# Fitting a nanobody to a helical face of an archaeal ribonuclease P protein

A helical surface that mixes hydrophobic and charged residues poses a chemical problem: a binder must cover the nonpolar side chains without leaving the nearby charges stranded. The target here, archaeal ribonuclease P protein component 4, presented such a face, with leucines and isoleucines among arginines, glutamates and lysine. The binder was a nanobody. Every structure and binding effect described here came from computation, not measurement.

Target sequence: MKHAKWQQIALERIYRLFELAQQELEKHPQRSKRYVNIALEISKKARARIPDELKTSYCKSCHAYLADGKNADVKKIGRITFVKCRGCGFERKTGRKRGGSEKNGHN

Starting nanobody: EVQLVESGGGLVQPGGSLRLSCAASGFSINDYLMSWVRQAPGKGLEWVSYIYGLYDIINYADSVKGRFTISRDNSKNTLYLQMNSLRAEDTASYYCAREDLDRAMYDVWGQGTLVTVSS

Modelled complex:
């Protein structure tokens, strides 16, 4: 049986794993990446969504923990955040535009 | 007391197979992130595989994917590593380890078991 307590425990572990990934990034980048991978797998298995504040802290393509100025370029223009992973080149744009109702147009 | 004891190492020819065992006492292996880590002669530690029983998640280093299989038997509180298609570069001391996710370190180690792959 799955319970809300199990999801809360999973979320605590996800936050901790991202903290460890950040701490290990400089000296042990492969261990840092493993911690991100474990957090993502816990999220899937426990059906506990990755918190929104962590979604820009890792590369969705290569799963590296992302630190602006070290292995990522992060730029904020208005309410939109642009993130580029230096390791694999993956780029993403996040944020909200006022009044945007078109399906295509603001990418 | 918390303890890990590896066994099953030995001398094997390239292409051969070995199954390593890691018997745990003092804690349940299902509750922890458990890893196999190896150290080739004169080299640093290399992570090989992990299993996190609570979430049923498993992963492998790229160098061993498709050849090695990690598994567990909770009734015997024992972790396994089935190693197939062994190569000379797999020669190493193999350790099982429990990871302490509060301190970002392996907090319980076995003494290791030596695997030698040689013609």
């Amino acid at each position: 049986m799955k319970h809300a307590k199990w999801q809360q425990i999973a979320l605590e572990r996800i936050y901790r794993l991202f903290e460890l990934a950040q701490q290990e990034l400089e000296k042990h980048p492969q261990r840092s990446k493993r911690y991100v991978n474990i957090a993502l797998e816990i999220s899937k298995k426990a059906r506990a969504r990755i918190p929104d504040e962590l979604k820009t802290s890792y590369c969705k393509s290569c799963h590296a923990y992302l630190a602006d100025g070290k292995n990522a370029d992060v730029k904020k223009i208005g309410r939109i955040t642009f993130v580029k992973c230096r390791g694999c080149g993956f780029e993403r744009k996040t944020g909200r535009k006022r009044g945007g109702s078109e399906k295509n147009g603001h990418n | 007391e918390v303890q890990l004891v590896e066994s099953g190492g030995g001398l094997v020819q390239p292409g051969g197979s070995l199954r390593l065992s890691c018997a745990a006492s003092g804690f349940s292996i299902n509750d922890y992130l458990m890893s196999w880590v190896r150290q080739a002669p004169g080299k640093g530690l290399e992570w090989v595989s992990y299993i996190y029983g609570l979430y049923d998640i498993i992963n492998y280093a790229d160098s061993v994917k498709g050849r090695f299989t990690i598994s567990r038997d909770n009734s015997k509180n024992t972790l396994y590593l089935q190693m197939n298609s062994l190569r000379a570069e797999d020669t190493a001391s193999y350790y099982c380890a429990r990871e302490d996710l509060d301190r970002a370190m392996y907090d319980v180690w076995g003494q290791g078991t030596l695997v030698t792959v040689s013609s």

Numbering is sequential along each chain and follows no antibody scheme. Mutated positions always belong to the binder, and the residues they touch belong to the target.

At the start, the binder's L33, W47 and Y50 covered the target's R34 and I38, while the rest of CDR2 reached R13 and the stretch from I38 to A46. CDR3 met the target's R16, L17, L20 and Y35.

## CDR2 and the loop beside R16

Step 1 changed Y to F at position 55 and D to S at position 102. Y55 had hydrogen-bonded to the target's R13 and rested against R13, I42 and A46, while D102 bonded to R16 through its backbone. The modelled interface improved, and this became the best design so far. F55 lost the hydrogen bond but lay against A10, R13 and I42, S102 kept the backbone bond, and the binder's L54 gained contact with W6. A backbone bond needs no acidic side chain, which may explain why serine fitted, though neither mutation could be credited alone.

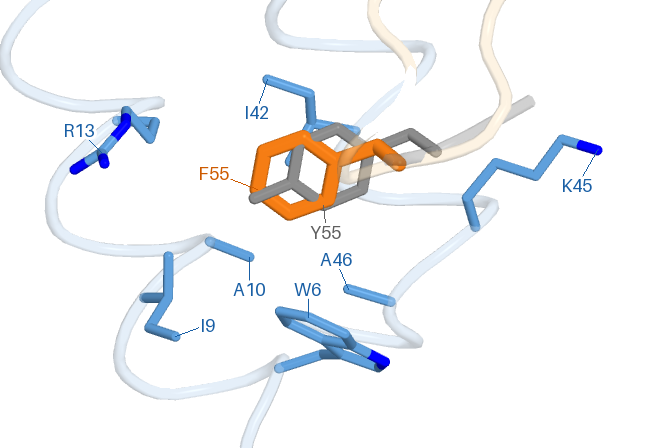
Y to F at position 55 near the target's A10, R13 and I42, with the old side chain gray, the new one orange and target residues blue. Dashes in these pictures mark polar contacts in a single prediction; the description keeps to bonds found in a majority of the models.

Step 2 introduced Y to F at position 52 and S to E at position 102. Y52 had touched I42 and hydrogen-bonded to R13, and S102 held the backbone bond to R16. The variant was predicted to bind far worse and was dropped. F52 still met R13 and I42 but lacked the hydroxyl, and E102 only grazed R16. Losing both hydrogen bonds probably contributed.

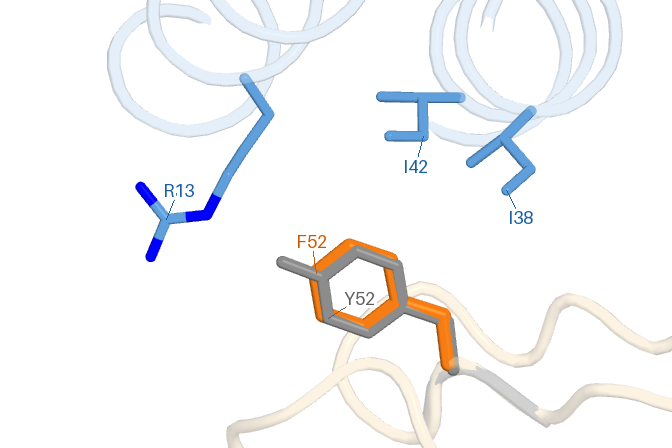
Y to F at position 52, with the target's R13, I38 and I42.

In step 3, I to R at position 57 accompanied S to P at position 102. The isoleucine had lain against E41, I42 and K45, and the serine bonded to R16. By the score, the result was far inferior. No reliable binding arrangement emerged, so the new contacts were unknown. Arginine may have been unwelcome near K45, or proline may have bent the loop away from R16.

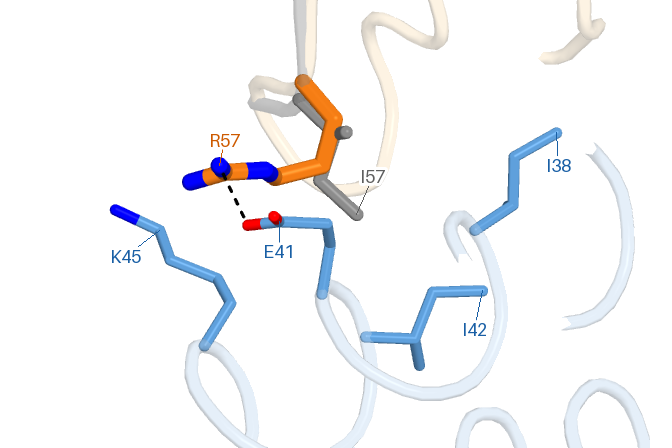
I to R at position 57, with the target's E41, I42 and K45.

Step 4 combined L to F at position 54, I to F at position 57 and S to T at position 102. The old residues had contacted W6, the E41–I42–K45 patch and R16, respectively. These mutations were predicted to destabilize the complex greatly, leaving the binder's placement uncertain. All three added bulk, so crowding was one possible cause.

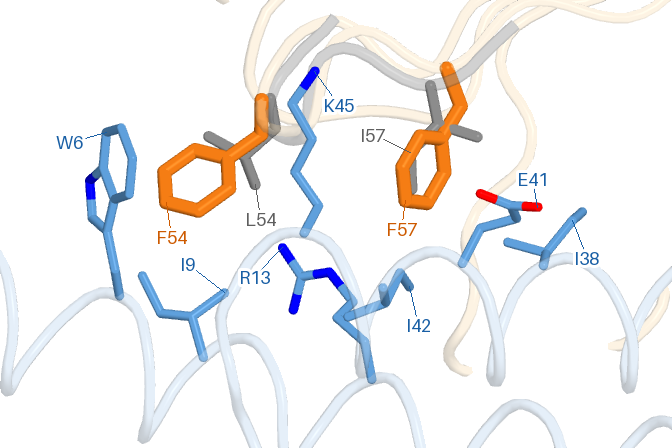
L to F at position 54 and I to F at position 57, with the target's W6, E41, I42 and K45.

Step 5 made Y to F at position 50, L to T at position 54 and F to I at position 55. Y50 had covered R34 and I38, L54 touched W6, and F55 met A10, R13 and I42. The modelled interface deteriorated sharply, and no dependable pose remained. Branched isoleucine may have been a poor substitute for a flat ring at 55, although the other mutations could also have mattered.

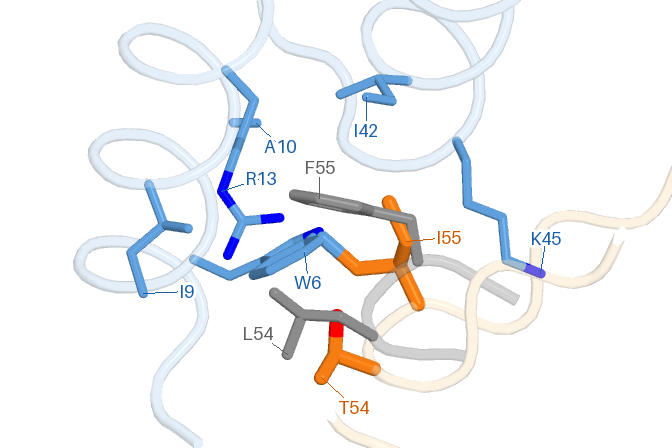
F to I at position 55 and L to T at position 54, with the target's W6, A10, R13 and I42.

## CDR3 and the patch around W6 and R13

Step 6, still built on the step 1 design, made S to D at position 102 and Y to F at position 106. S102 had bonded to R16, and Y106 brushed R31 and R34. Predicted binding was worse, and the pair was discarded. D102 kept the backbone bond, while F106 brushed only R34. Such small contact changes did not explain the decline.

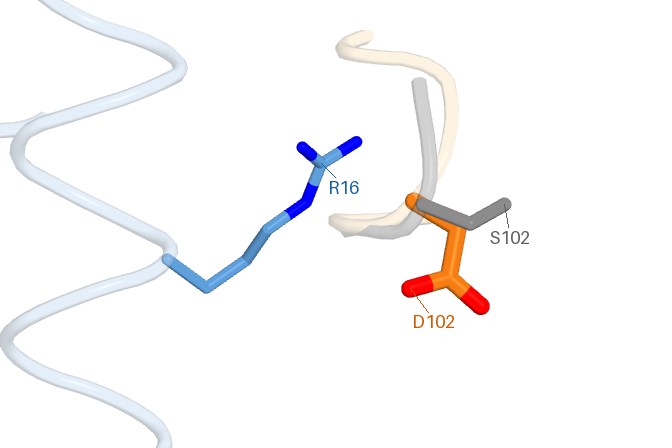
S to D at position 102, with the target's R16.

Step 7 brought F to I at position 55, R to H at position 103 and A to P at position 104. F55 had rested on A10, R13 and I42, R103 skimmed R16 and L20, and A104 touched E24. This combination was far inferior by the score and could not be placed with confidence. It shared the loss of the ring at 55 with step 5, which suggested a common cause without isolating it.

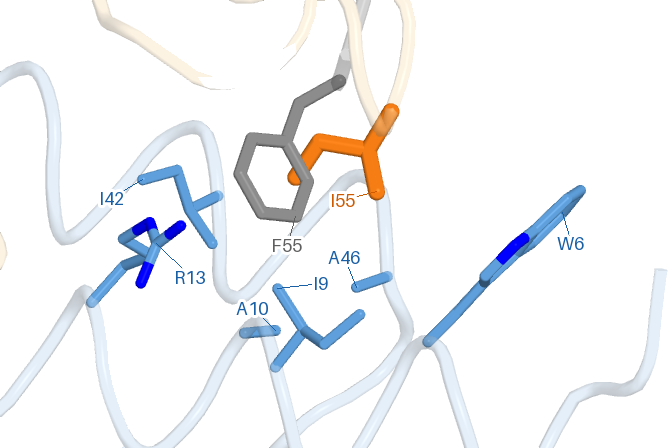
F to I at position 55, with the target's A10, R13 and I42.

Step 8 changed L to Y at position 101 and Y to M at position 106. L101 had contacted L17 and L20 and bonded to R16 through its backbone, whereas Y106 lightly touched R31 and R34. The design was predicted to bind much worse. Y101 kept the backbone bond but lay against R16 in place of the two leucines, and M106 made no lasting contact. Uncovering the hydrophobic patch was a likely cost.

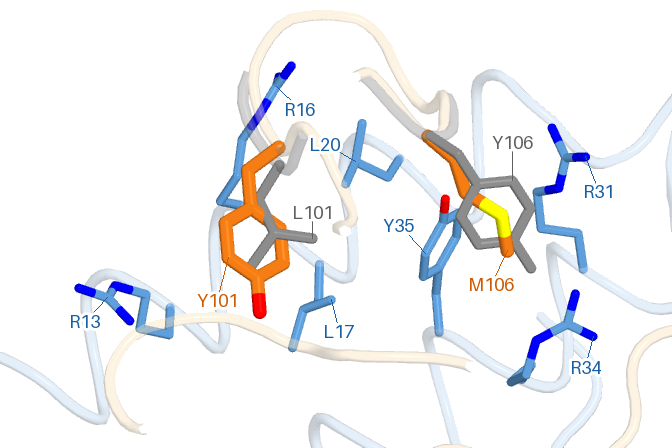
L to Y at position 101 and Y to M at position 106, with the target's R16, L17, L20, R31 and R34.

Step 9 made L to S at position 54, F to Y at position 55 and A to P at position 104. L54 had touched W6, F55 met A10, R13 and I42, and A104 touched E24. Together they were predicted to stabilize the complex, and the variant became the best design so far. S54 only grazed R13, but Y55 regained its hydrogen bond to R13 and lay against R13, I42, K45 and A46. P104 reached L20, E24 and Y35, and the binder's Y106 settled against R31. Proline may have filled space while stiffening the loop, and the tyrosine hydroxyl may have helped, but their shares could not be separated.

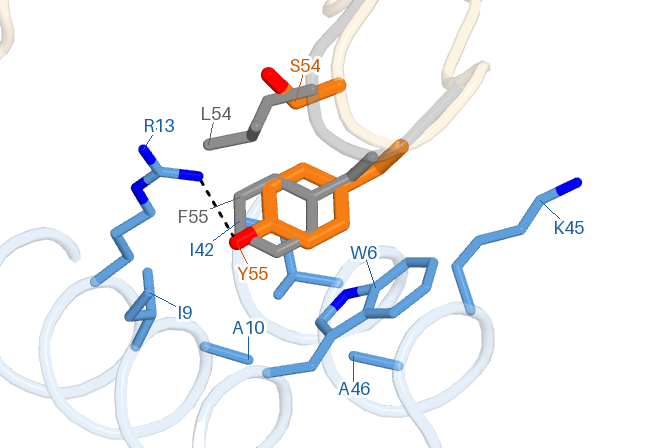
F to Y at position 55 and L to S at position 54, with the target's W6, R13, I42, K45 and A46.

## The I42 flank and the CDR3 contacts

Step 10, now built on the step 9 design, changed I to L at position 57 and M to D at position 105. I57 had contacted E41, I42 and K45, while M105 brushed R31 and Y35. The modelled interface was essentially unchanged in quality, so neither mutation was kept. L57 retained E41 and K45 but not I42, D105 stayed peripheral, and the binder's Y55 lost A46. A similar aliphatic residue seemed tolerable at 57.

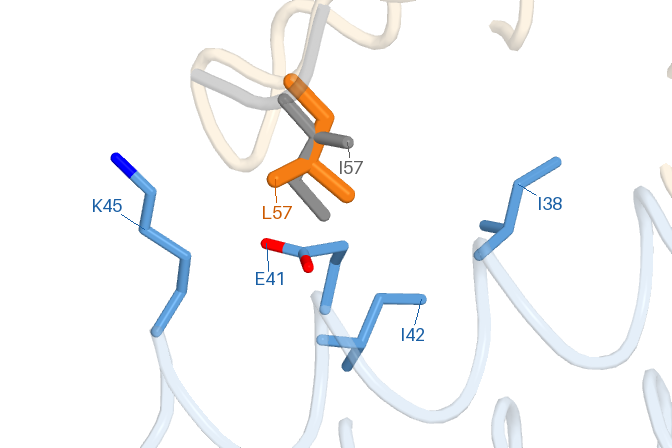
I to L at position 57, with the target's E41, I42 and K45.

Step 11 paired I to N at position 57 with L to I at position 101. I57 had covered E41, I42 and K45, and L101 met R16, L17 and L20. Predicted binding fell steeply, with no trustworthy pose. Polar asparagine may have suited I42 poorly, and isoleucine, which branches closer to the backbone, may have fitted the leucine patch less well.

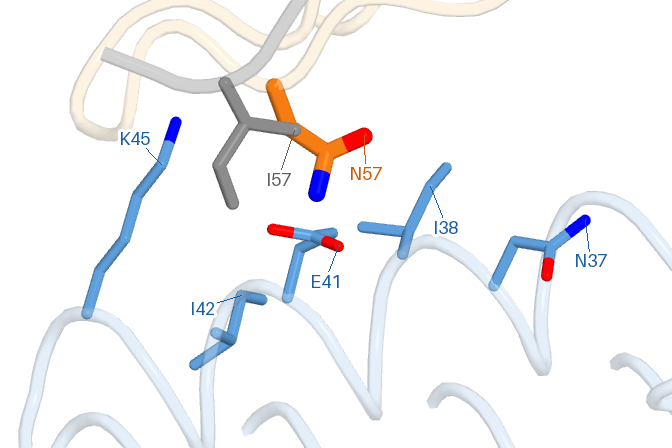
I to N at position 57, with the target's E41, I42 and K45.

Step 12 made Y to L at position 52, S to E at position 102 and P to Y at position 104. Y52 had covered I38 and I42, S102 bonded to R16, and P104 met L20, E24 and Y35. The modelled interface deteriorated badly, and the binder's position was unresolved. As in step 2, glutamate at 102 came with loss of Y52, so blame could not be divided. Tyrosine may also have been too large at 104.

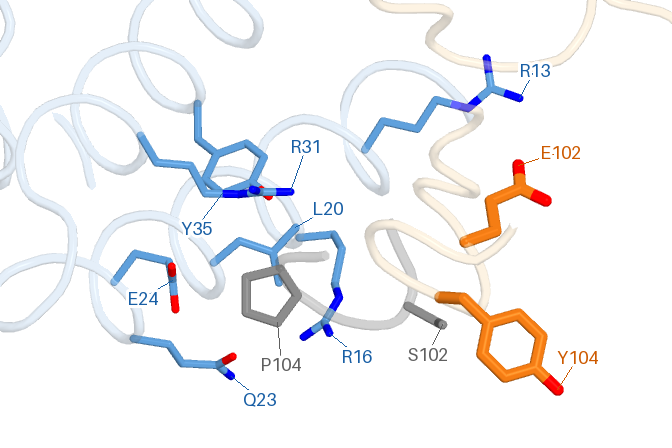
P to Y at position 104 and S to E at position 102, overlaid on the earlier design's pose, with the target's R16, L20, E24 and Y35.

## Position 55, between R13 and I42

Step 13 introduced Y to E at position 55, D to N at position 56 and Y to W at position 106. Y55 had bridged R13 and the I42–K45–A46 patch, D56 skimmed K45, and Y106 rested on R31. The set was predicted to destabilize the complex severely and gave no credible arrangement. Glutamate could in principle pair with arginine, but probably could not replace the ring's broad nonpolar surface.

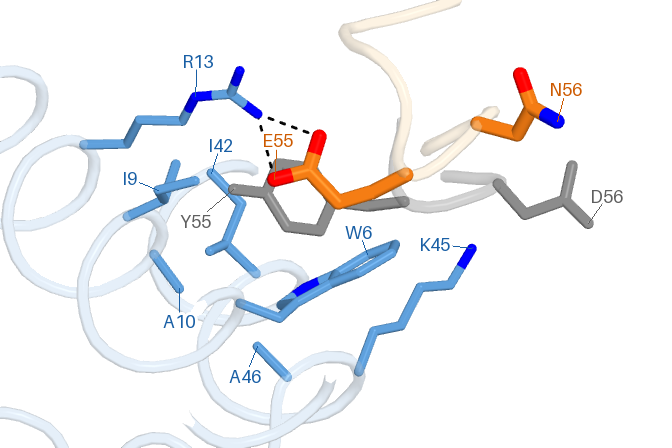
Y to E at position 55 and D to N at position 56, with the target's R13, I42, K45 and A46.

In step 14, the mutations were Y to E at position 50, Y to V at position 55 and P to M at position 104. Y50 had covered R34 and I38, Y55 spanned R13 to A46, and P104 touched L20, E24 and Y35. The score marked this design as far inferior, and its pose was uncertain. Removing two rings plausibly stripped away too much contact surface.

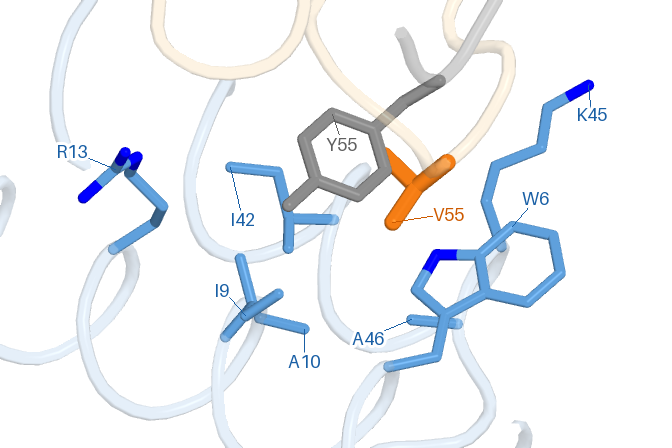
Y to V at position 55, with the target's R13, I42 and A46.

Step 15 combined I to L at position 29, Y to P at position 55 and Y to F at position 106. I29 had no persistent target contact, Y55 bonded to R13 beside I42, and Y106 lay on R31. Binding was predicted to be far worse, and no convincing complex formed in the model. Proline lacks tyrosine's reach and may also have distorted CDR2.

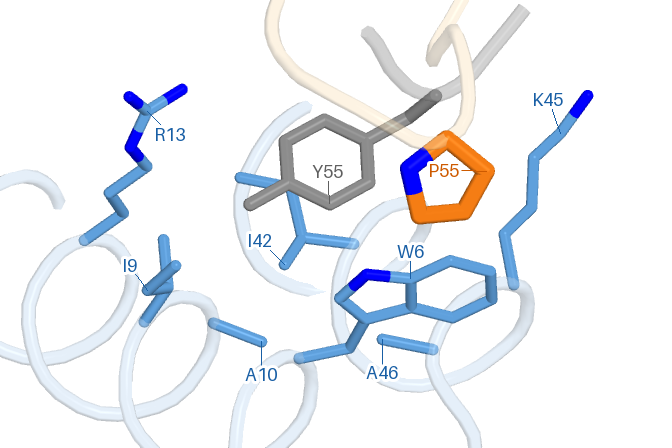
Y to P at position 55, with the target's R13, I42 and K45.

Step 16 made Y to K at position 52, again with Y to P at position 55 and Y to F at position 106. These tyrosines had covered I38 and I42, the R13–I42 region, and R31, respectively. The modelled interface deteriorated drastically and yielded no reliable contacts. Lysine seemed ill suited to two isoleucines, but the other two mutations had already fared poorly without it.

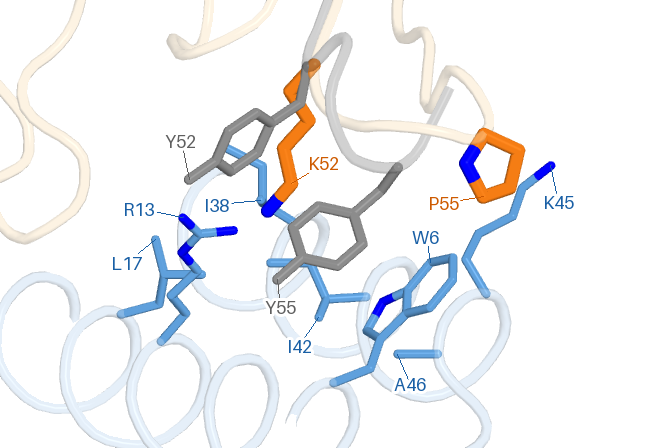
Y to P at position 55 and Y to K at position 52, overlaid on the earlier design's pose, with the target's R13, I38 and I42.

## The L20 patch and the I38 flank

Step 17 changed I to V at position 57, S to G at position 102 and P to R at position 104. I57 had met E41, I42 and K45, S102 bonded to R16, and P104 contacted L20, E24 and Y35. The variant was far inferior by the score. V57 touched I38 and E41, G102 lost steady contact, and R104 merely skimmed E24, R31 and Y35. The binder's Y55 let go of R13 and K45 while gaining A10, and its D56 gained a backbone bond to K45. A more flexible CDR3 may have let the whole binder shift.

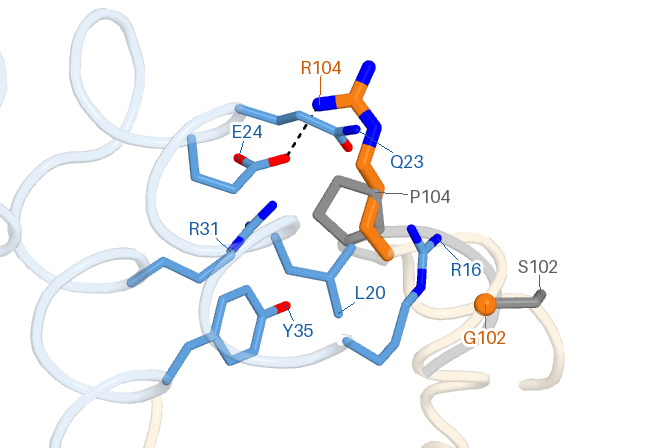
P to R at position 104 and S to G at position 102, with the target's R16, L20, E24 and Y35.

Step 18 made Y to S at position 50 and L to E at position 101. Y50 had covered R34 and I38, while L101 contacted L17 and L20 and bonded to R16. The pair was predicted to destabilize the complex heavily, with no well-defined pose. Serine probably left I38 less covered, and glutamate would have put a charge against two leucines.

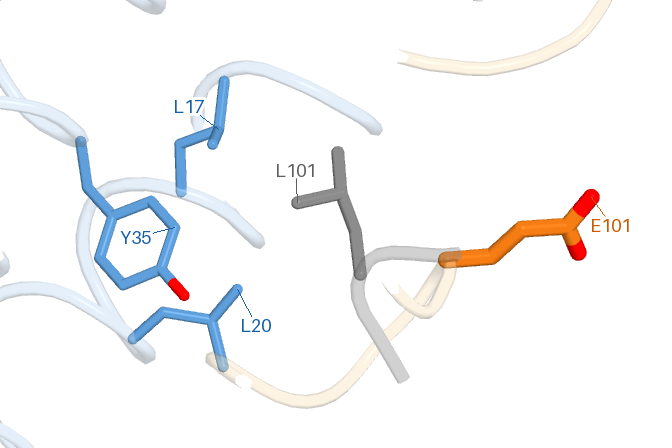
L to E at position 101, overlaid on the earlier design's pose, with the target's L17, L20 and Y35.

## What this target wants

The best design overall came from step 9. It differed from the start by L to S at position 54, D to S at position 102 and A to P at position 104. It was predicted to bind better than the starting nanobody, with moderate confidence in its modelled interface.

Final nanobody: EVQLVESGGGLVQPGGSLRLSCAASGFSINDYLMSWVRQAPGKGLEWVSYIYGSYDIINYADSVKGRFTISRDNSKNTLYLQMNSLRAEDTASYYCAREDLSRPMYDVWGQGTLVTVSS

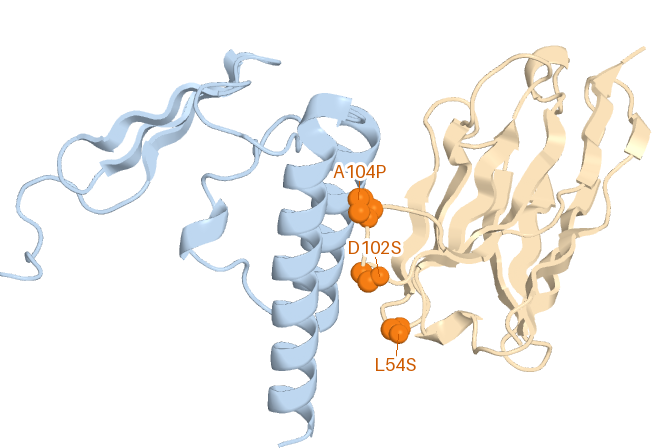
The final complex, with the target pale blue, the binder pale orange and side chains that differ from the start as orange spheres.

The predictions favored an aromatic ring, tyrosine or phenylalanine, at binder position 55 between the target's R13 and I42. They favored keeping tyrosines at 50 and 52 over the R34–I38–I42 ridge, with isoleucine or leucine at 57. In CDR3, they favored leucine at 101 against L17 and L20, serine at 102 with backbone bonding to R16, and proline at 104 against L20, E24 and Y35. The binder's Y106 rested on R31, and its E99, never varied, formed a salt bridge with R31 and a hydrogen bond to Y35.

Because mutations always came in groups, these preferences remained inferences. The patterns to avoid were removing the CDR2 rings, placing charged or polar side chains on the hydrophobic patches, and adding charges at 102 or 104 simply because an opposite charge lay nearby.